Nanobody edits against a Rop-like helical protein from Bradyrhizobium

The target was a Rop-like protein from Bradyrhizobium, and the sequence used may be one domain of it. The binder was a nanobody. Every structure and binding outcome in these notes came from a structure prediction model; nothing was measured. Both chains are numbered sequentially from their first residue.

Target sequence: MSDEDLKHLMNAREALVHKRLTWAQAIASSDAPDNAIRSIVEVQRAIEVVDFAIEELEQAELDEELAEDEEDNS
Starting nanobody: QVQLVESGGRLVQTGGSLRLSCAASGDTISTYRMGWFRQAPGKEREFVAAIGLLGRVTYYADSVAGRFTISRDNAKNTVALQMNSLKPEDTAIYYCAAAEGLRRRDEYDYWGQGTQVTVSS

Predicted starting complex, target first:
Amino acid sequence: MSDEDLKHLMNAREALVHKRLTWAQAIASSDAPDNAIRSIVEVQRAIEVVDFAIEELEQAELDEELAEDEEDNS
Amino acid sequence: QVQLVESGGRLVQTGGSLRLSCAASGDTISTYRMGWFRQAPGKEREFVAAIGLLGRVTYYADSVAGRFTISRDNAKNTVALQMNSLKPEDTAIYYCAAAEGLRRRDEYDYWGQGTQVTVSS
């Protein structure tokens, strides 16, 4: 169901945000942080993909609701 | 359990602008869809605007589209409604509302007590 999918995506987002903080800490503590910099960029891209998926779910629910309103108005 | 308190309602002239704020307490709003409703005297409460969890998905009633803007600030635990080009028919008590999960725009779980907006000619 859409609510379960949303909850899964929000949980994944929380985990990714935590991982981003971990990589930021690795960058701050490293003399040669190139791997950590690369990893934080990949984590940020994953967050953006998850955010897009969340927004797709919200938009789909809105579109469905609006379609029902148009039927009632006809 | 989230508690919602609206503020910012006052008397303004036609064509004026007003910003309403909704402060949340008791829980963060980060997992709630948020919305604004209004009720004029002698009328049923009507939907005004809704905003999704991340602040990007928005929807407006036809009567306010292009004039009102809903926004949220999850760090401050607030939702705002910017109202421009106000008309006398915008006169109402405005309510902030919150819903868990994906809900229809009229299925909100938590409601504020409202703030009065009056638009004079």
């Amino acid at each position: 169901m859409s609510d379960e999918d949303l909850k899964h995506l929000m949980n994944a987002r929380e985990a990714l945000v935590h991982k981003r903080l971990t990589w930021a800490q690795a960058i701050a503590s490293s003399d040669a942080p190139d791997n950590a910099i690369r990893s934080i960029v990949e984590v940020q891209r994953a967050i953006e993909v998850v955010d897009f998926a969340i927004e797709e779910l919200e938009q789909a629910e809105l579109d469905e609701e609006l379609a029902e309103d148009e039927e009632d108005n006809s | 359990q989230v508690q919602l308190v609206e503020s910012g309602g006052r008397l303004v002239q036609t064509g004026g602008s007003l910003r309403l704020s909704c402060a949340a307490s008791g829980d963060t709003i980060s997992t709630y869809r948020m919305g604004w409703f209004r009720q004029a005297p002698g009328k049923e409460r009507e939907f005004v605007a809704a905003i999704g969890l991340l602040g990007r998905v928005t929807y407006y009633a036809d009567s306010v589209a292009g004039r009102f803007t809903i926004s949220r600030d999850n760090a401050k635990n607030t939702v705002a409604l910017q109202m421009n080009s106000l008309k006398p028919e915008d006169t109402a008590i405005y309510y902030c509302a919150a819903a868990e999960g994906l809900r229809r725009r009229d299925e909100y779980d938590y409601w504020g007590q409202g703030t009065q907006v009056t638009v004079s000619s």

The starting design was modelled against a mostly helical surface that mixed oily residues (L6, M10, I54, L62, L66) with many acids (D3, E55, E58, E65, E68, D69). Two of its loops did most of the work. In CDR2, L53 sat against the target's L6, M10 and E58, L54 against D51, I54 and E55, and Y59 against L62 and L66. In CDR3, L102 covered S2, L6 and E58, while R103, R104 and R105 formed salt bridges with target acids. The binder's own acid, D106, lay close to the target's E65. Each mutant below is compared with the parent, the best design so far.

1. The edits were R to V at position 56 (CDR2) and L to A at position 102 (CDR3). Predicted binding was essentially unchanged, so the starting design remained the parent. V56 still touched the target's E55. A102 kept the backbone hydrogen bond to D3 but lost the contacts with S2, L6 and E58. V57 gained a contact with Q59, which may have offset part of that loss, though the pair cannot be separated.

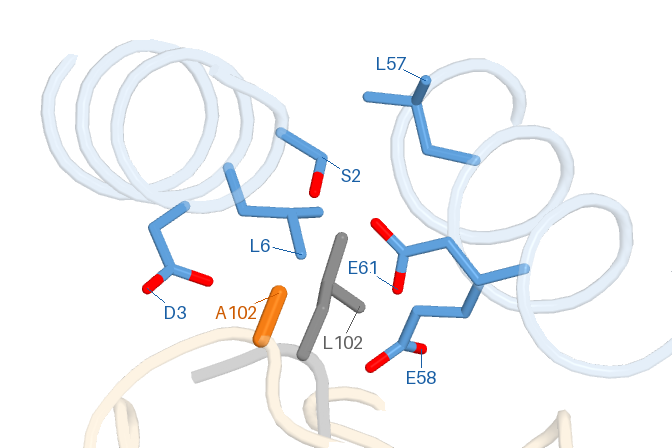
Close-up of the L to A edit at position 102, with the old side chain in gray, the new one in orange and target residues including S2, L6 and E58 in blue. The close-ups each come from a single predicted structure, whose polar contacts are dashed; a bond that most other predictions lack is treated as absent in the text.

2. The edits were L to V at position 54 and V to D at position 57, both in CDR2. The mutant was expected to be a far weaker binder, and the parent stayed. In the parent, L54 touched D51, I54 and E55, and V57 touched E55 and E58. The model gave no interface for the mutant that could be read reliably. D57 would bring a negative charge towards two glutamates, a likely problem, but the shared result does not isolate it.

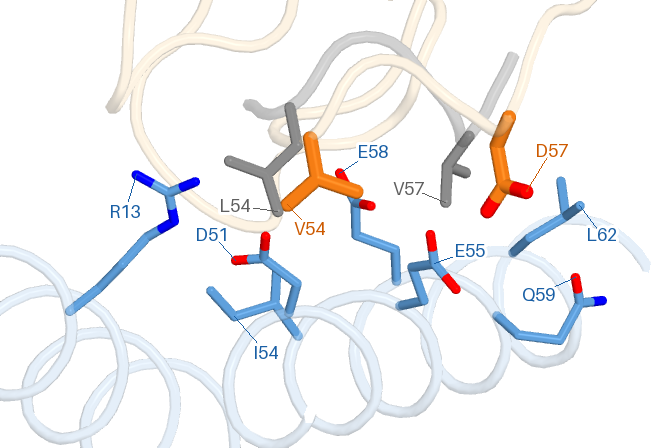
Close-up of the L to V edit at position 54 and the V to D edit at position 57, with target residues including I54, E55 and E58.

3. The edit was L to F at position 54, in CDR2. It was predicted to weaken binding, and the parent was kept. F54 held the old contacts with D51, I54 and E55 and added R13, while neighbouring L53 lost its contact with L6. More contacts did not mean a better design here. The larger aromatic ring probably suited this spot less well than leucine.

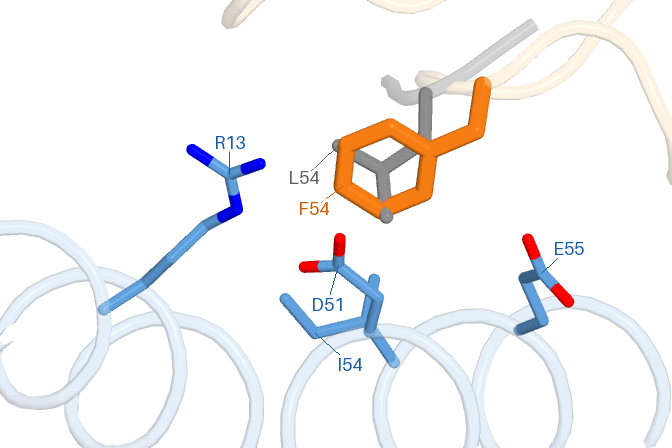
Close-up of the L to F edit at position 54, with target residues R13, D51, I54 and E55.

4. The edits were L to P at position 53 and Y to D at position 59, both in CDR2. The mutant underperformed the parent in silico and was not carried forward. P53 lost the contact with L6 and the backbone hydrogen bond to E58. D59 kept L62 but lost L66, and its negative charge sat near E65. R105 also lost its salt bridges with E65 and D69. Like charges at position 59 may have contributed, but the two edits were never separated.

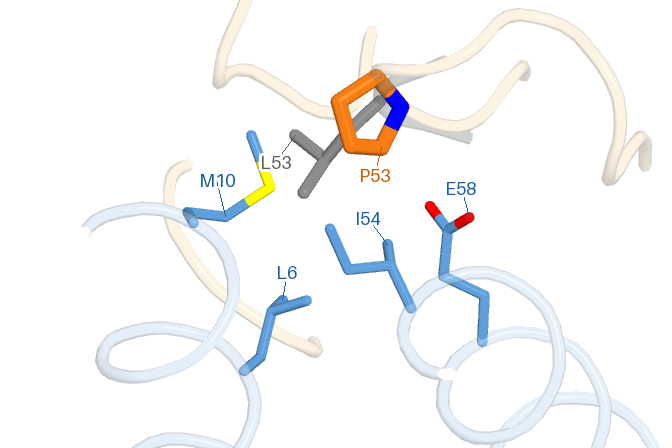
Close-up of the L to P edit at position 53, with target residues L6, M10, I54 and E58.

5. The edit was S to D at position 30, in CDR1. Predicted binding was about the same, and the parent stayed in place. S30 had only grazed the target's M10, and D30 did no more. A residue this marginal to the interface probably has little influence, even when its charge changes.

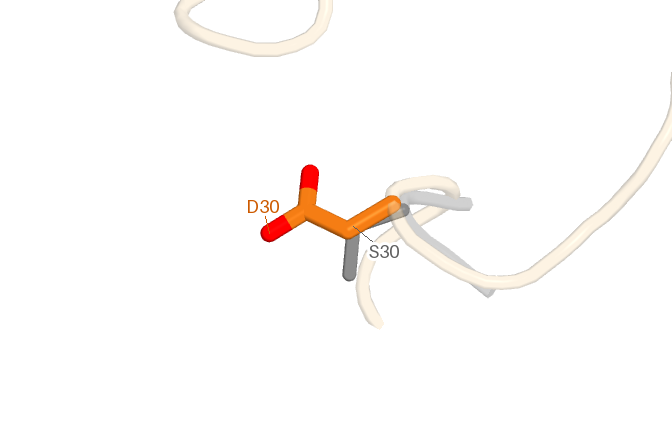
Close-up of the S to D edit at position 30, where no target residue is close enough to be drawn.

6. The edit was R to N at position 104, in CDR3. The mutant was expected to bind about as well as the parent, which was retained. R104 had touched E65 and formed a salt bridge with E68. N104 gave up that bridge, but its backbone hydrogen-bonded to E65. The charge at position 104 therefore seems to have mattered less than the acidic surroundings might suggest.

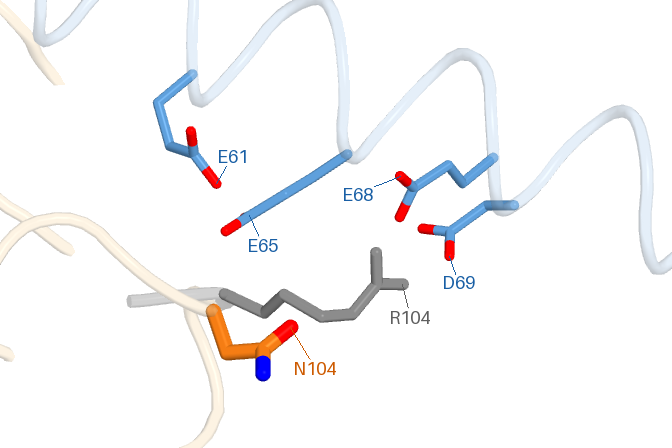
Close-up of the R to N edit at position 104, with target residues E61, E65, E68 and D69.

7. The edits were R to G at position 56 (CDR2) and L to M at position 102 (CDR3). Together they were expected to help, and this mutant became the new parent. R56 had rested on E55; G56 instead made a backbone hydrogen bond to it. M102 had only slight contact with D3, having lost the closer contacts of L102, and V57 gained Q59. The new hydrogen bond may have helped, but the gain belongs to the pair.

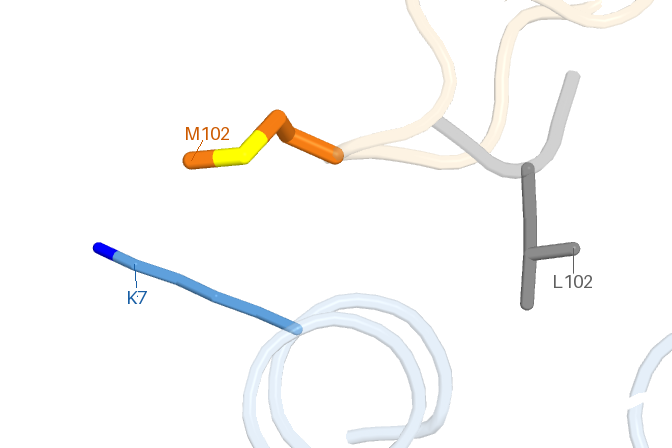
Close-up of the L to M edit at position 102, with the old binder laid onto the mutant's pose and target residue K7 drawn.

8. The edit was G to Y at position 55, in CDR2. Predicted binding was sharply reduced, and the parent from trial 7 stayed. G55 had lain near the target's E55 with almost no contact. With Y55, the model offered no interface clear enough to interpret. The likeliest reason is size: a large aromatic side chain replaced a residue that has none.

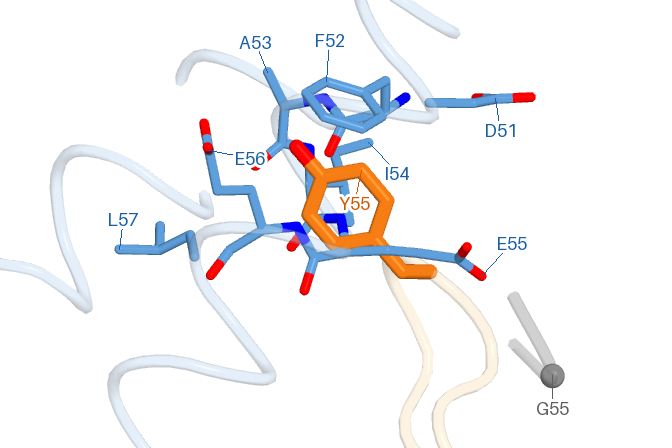
Close-up of the G to Y edit at position 55, with the mutant laid onto the parent's pose and target residues including D51, I54 and E55.

9. The edit was S to G at position 30, in CDR1. The outcome was level with the parent, which was kept. Like S30 before it, G30 came no closer than the edge of M10. Removing the side chain probably mattered little because it had contributed so little contact.

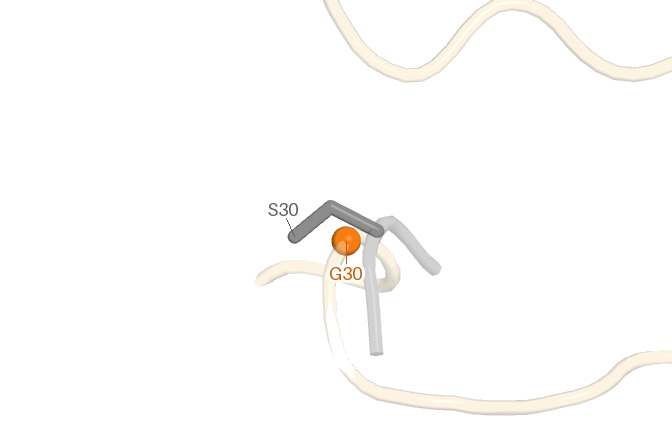
Close-up of the S to G edit at position 30, where no target residue is close enough to be drawn.

10. The edit was R to M at position 104, in CDR3. The mutant outperformed the parent in silico and replaced it. R104 had touched E65 and formed a salt bridge with it. M104 instead lay against L62, while its backbone hydrogen-bonded to E65. Next to it, R103 gained contact with E65 and a salt bridge with E68, and the side chain of R105 hydrogen-bonded to the backbone of E65. An oily side chain probably suited L62 better than a charged one.

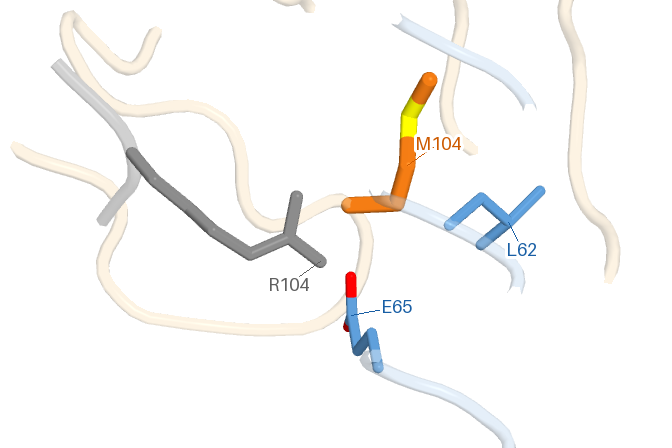
Close-up of the R to M edit at position 104, with the old binder laid onto the mutant's pose and target residues L62 and E65.

11. The edit was L to V at position 53, in CDR2. It was predicted to strengthen binding, and the mutant became the parent. V53 kept the contact with M10 and the backbone hydrogen bond to E58, but lost L6. In CDR3, M102 exchanged its contact with D3 for one with E58. The contacts do not plainly explain the gain; perhaps the smaller side chain simply fitted better.

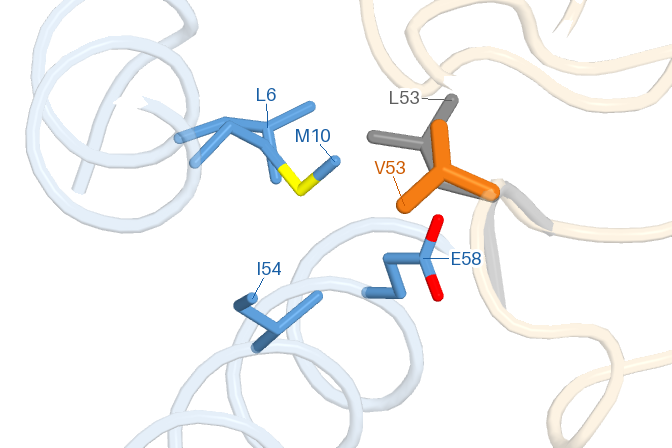
Close-up of the L to V edit at position 53, with target residues L6, M10, I54 and E58.

12. The edit was L to V at position 54, in CDR2. The mutant was expected to be a weaker binder, so the parent remained. L54 had touched R13, D51, I54 and E55. V54 kept all of these except R13, and G56 lost its backbone hydrogen bond to E55. The shorter side chain probably filled this spot less well.

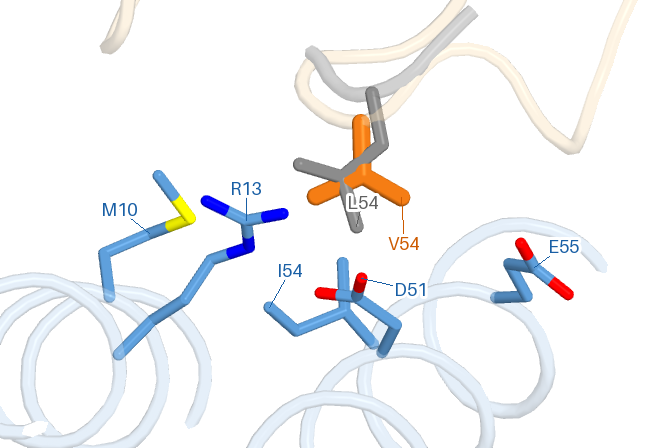
Close-up of the L to V edit at position 54, with target residues M10, R13, D51, I54 and E55.

13. The edits were T to L at position 58 (CDR2) and R to M at position 103 (CDR3). The pair was expected to hurt, and the parent was kept. L58 stayed at the margin of L62, as T58 had. M103 still touched E65 but lost the salt bridge with E68. Loss of positive charge facing an acidic patch is a plausible cause, though the edit at position 58 cannot be excluded.

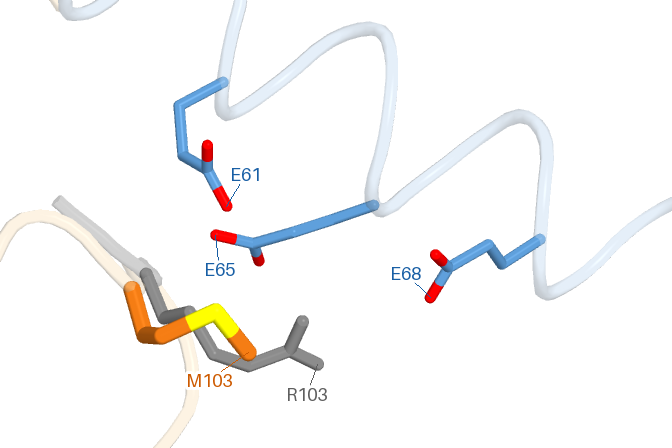
Close-up of the R to M edit at position 103, with target residues E61, E65 and E68.

14. The edit was V to L at position 57, in CDR2. Predicted binding was reduced, and the parent stayed. V57 had touched E55 and E58. L57 kept E58 and added Q59 and L62, but lost E55. The contact list does not account for the result, though the larger side chain may have fitted less well.

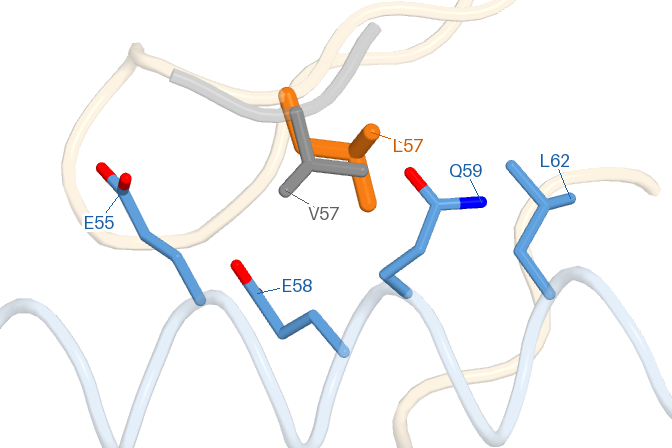
Close-up of the V to L edit at position 57, with target residues E55, E58, Q59 and L62.

15. The edits were V to M at position 53 (CDR2) and R to K at position 103 (CDR3). The mutant was expected to bind far more weakly and was not adopted. M53 kept M10 and the backbone hydrogen bond to E58, and added I54. K103 still touched E65 but no longer bridged to E68, despite keeping a positive charge. That lost bridge may have hurt, but the pair leaves its share unknown.

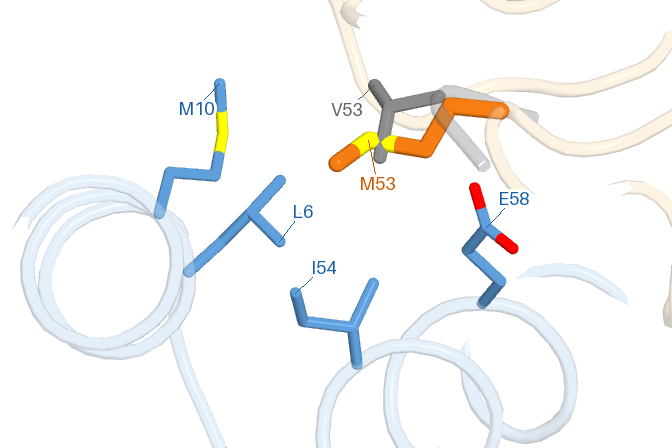
Close-up of the V to M edit at position 53, with target residues L6, M10, I54 and E58.

16. The edits were G to D at position 56 and V to R at position 57, both in CDR2. Predicted binding fell steeply, and the parent was retained. G56 had made a backbone hydrogen bond to E55, and V57 had touched E55 and E58. No dependable interface was modelled for the mutant. D56 would add negative charge near E55, a likely penalty, but the effect of R57 cannot be told apart from it.

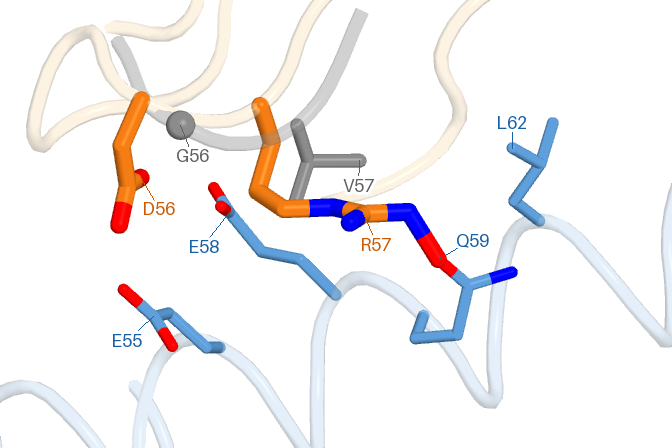
Close-up of the G to D edit at position 56 and the V to R edit at position 57, with target residues E55, E58, Q59 and L62.

17. The edits were L to K at position 54 and G to M at position 55, both in CDR2. The mutant was predicted to be a much weaker binder, and the parent stood. L54 had touched R13, D51, I54 and E55, while G55 had barely met E55. Again, the model gave no interface that could be trusted. K54 would place a charge where an oily side chain had met I54, but M55 may have contributed as much.

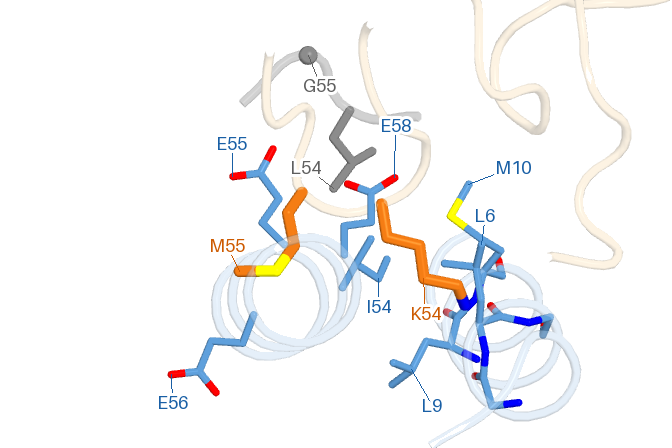
Close-up of the L to K edit at position 54 and the G to M edit at position 55, with the mutant laid onto the parent's pose and target residues including M10, I54 and E55.

The best design overall was the mutant from trial 11, which carried V53, G56, M102 and M104. It is expected to be a far stronger binder than the starting design.

Final nanobody: QVQLVESGGRLVQTGGSLRLSCAASGDTISTYRMGWFRQAPGKEREFVAAIGVLGGVTYYADSVAGRFTISRDNAKNTVALQMNSLKPEDTAIYYCAAAEGMRMRDEYDYWGQGTQVTVSS

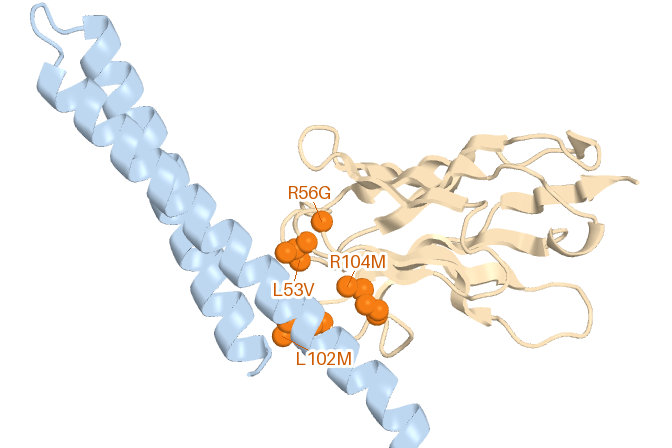
The whole final complex, with the target in pale blue, the binder in pale orange and the side chains that differ from the start as orange spheres.

What this target wants, according to the predictions, is an oily CDR2 beside a CDR3 that combines oily and positive side chains. Position 54 favors leucine: phenylalanine and valine were each weaker alone, and lysine failed in a pair. Position 53 favors valine over leucine, while proline and methionine appeared only in losing pairs. Position 57 favors valine over leucine, and neither charge did well there in pairs. Position 55 is best left as glycine, since tyrosine alone was very costly. Glycine at position 56 and methionine at position 102 arrived together, so their separate value is unknown. In CDR3, methionine at position 104 is favored beside L62, whereas arginine at position 103 looks worth keeping opposite E65 and E68, with the doubt that both its replacements came in pairs. Y59, against L62 and L66, was changed only once, in a losing pair. R105 bridges E65 and D69 in the final model but was never edited. Position 30 made little difference. The main things to avoid are bulk at position 55 and, more tentatively, added negative charge facing the target's glutamates.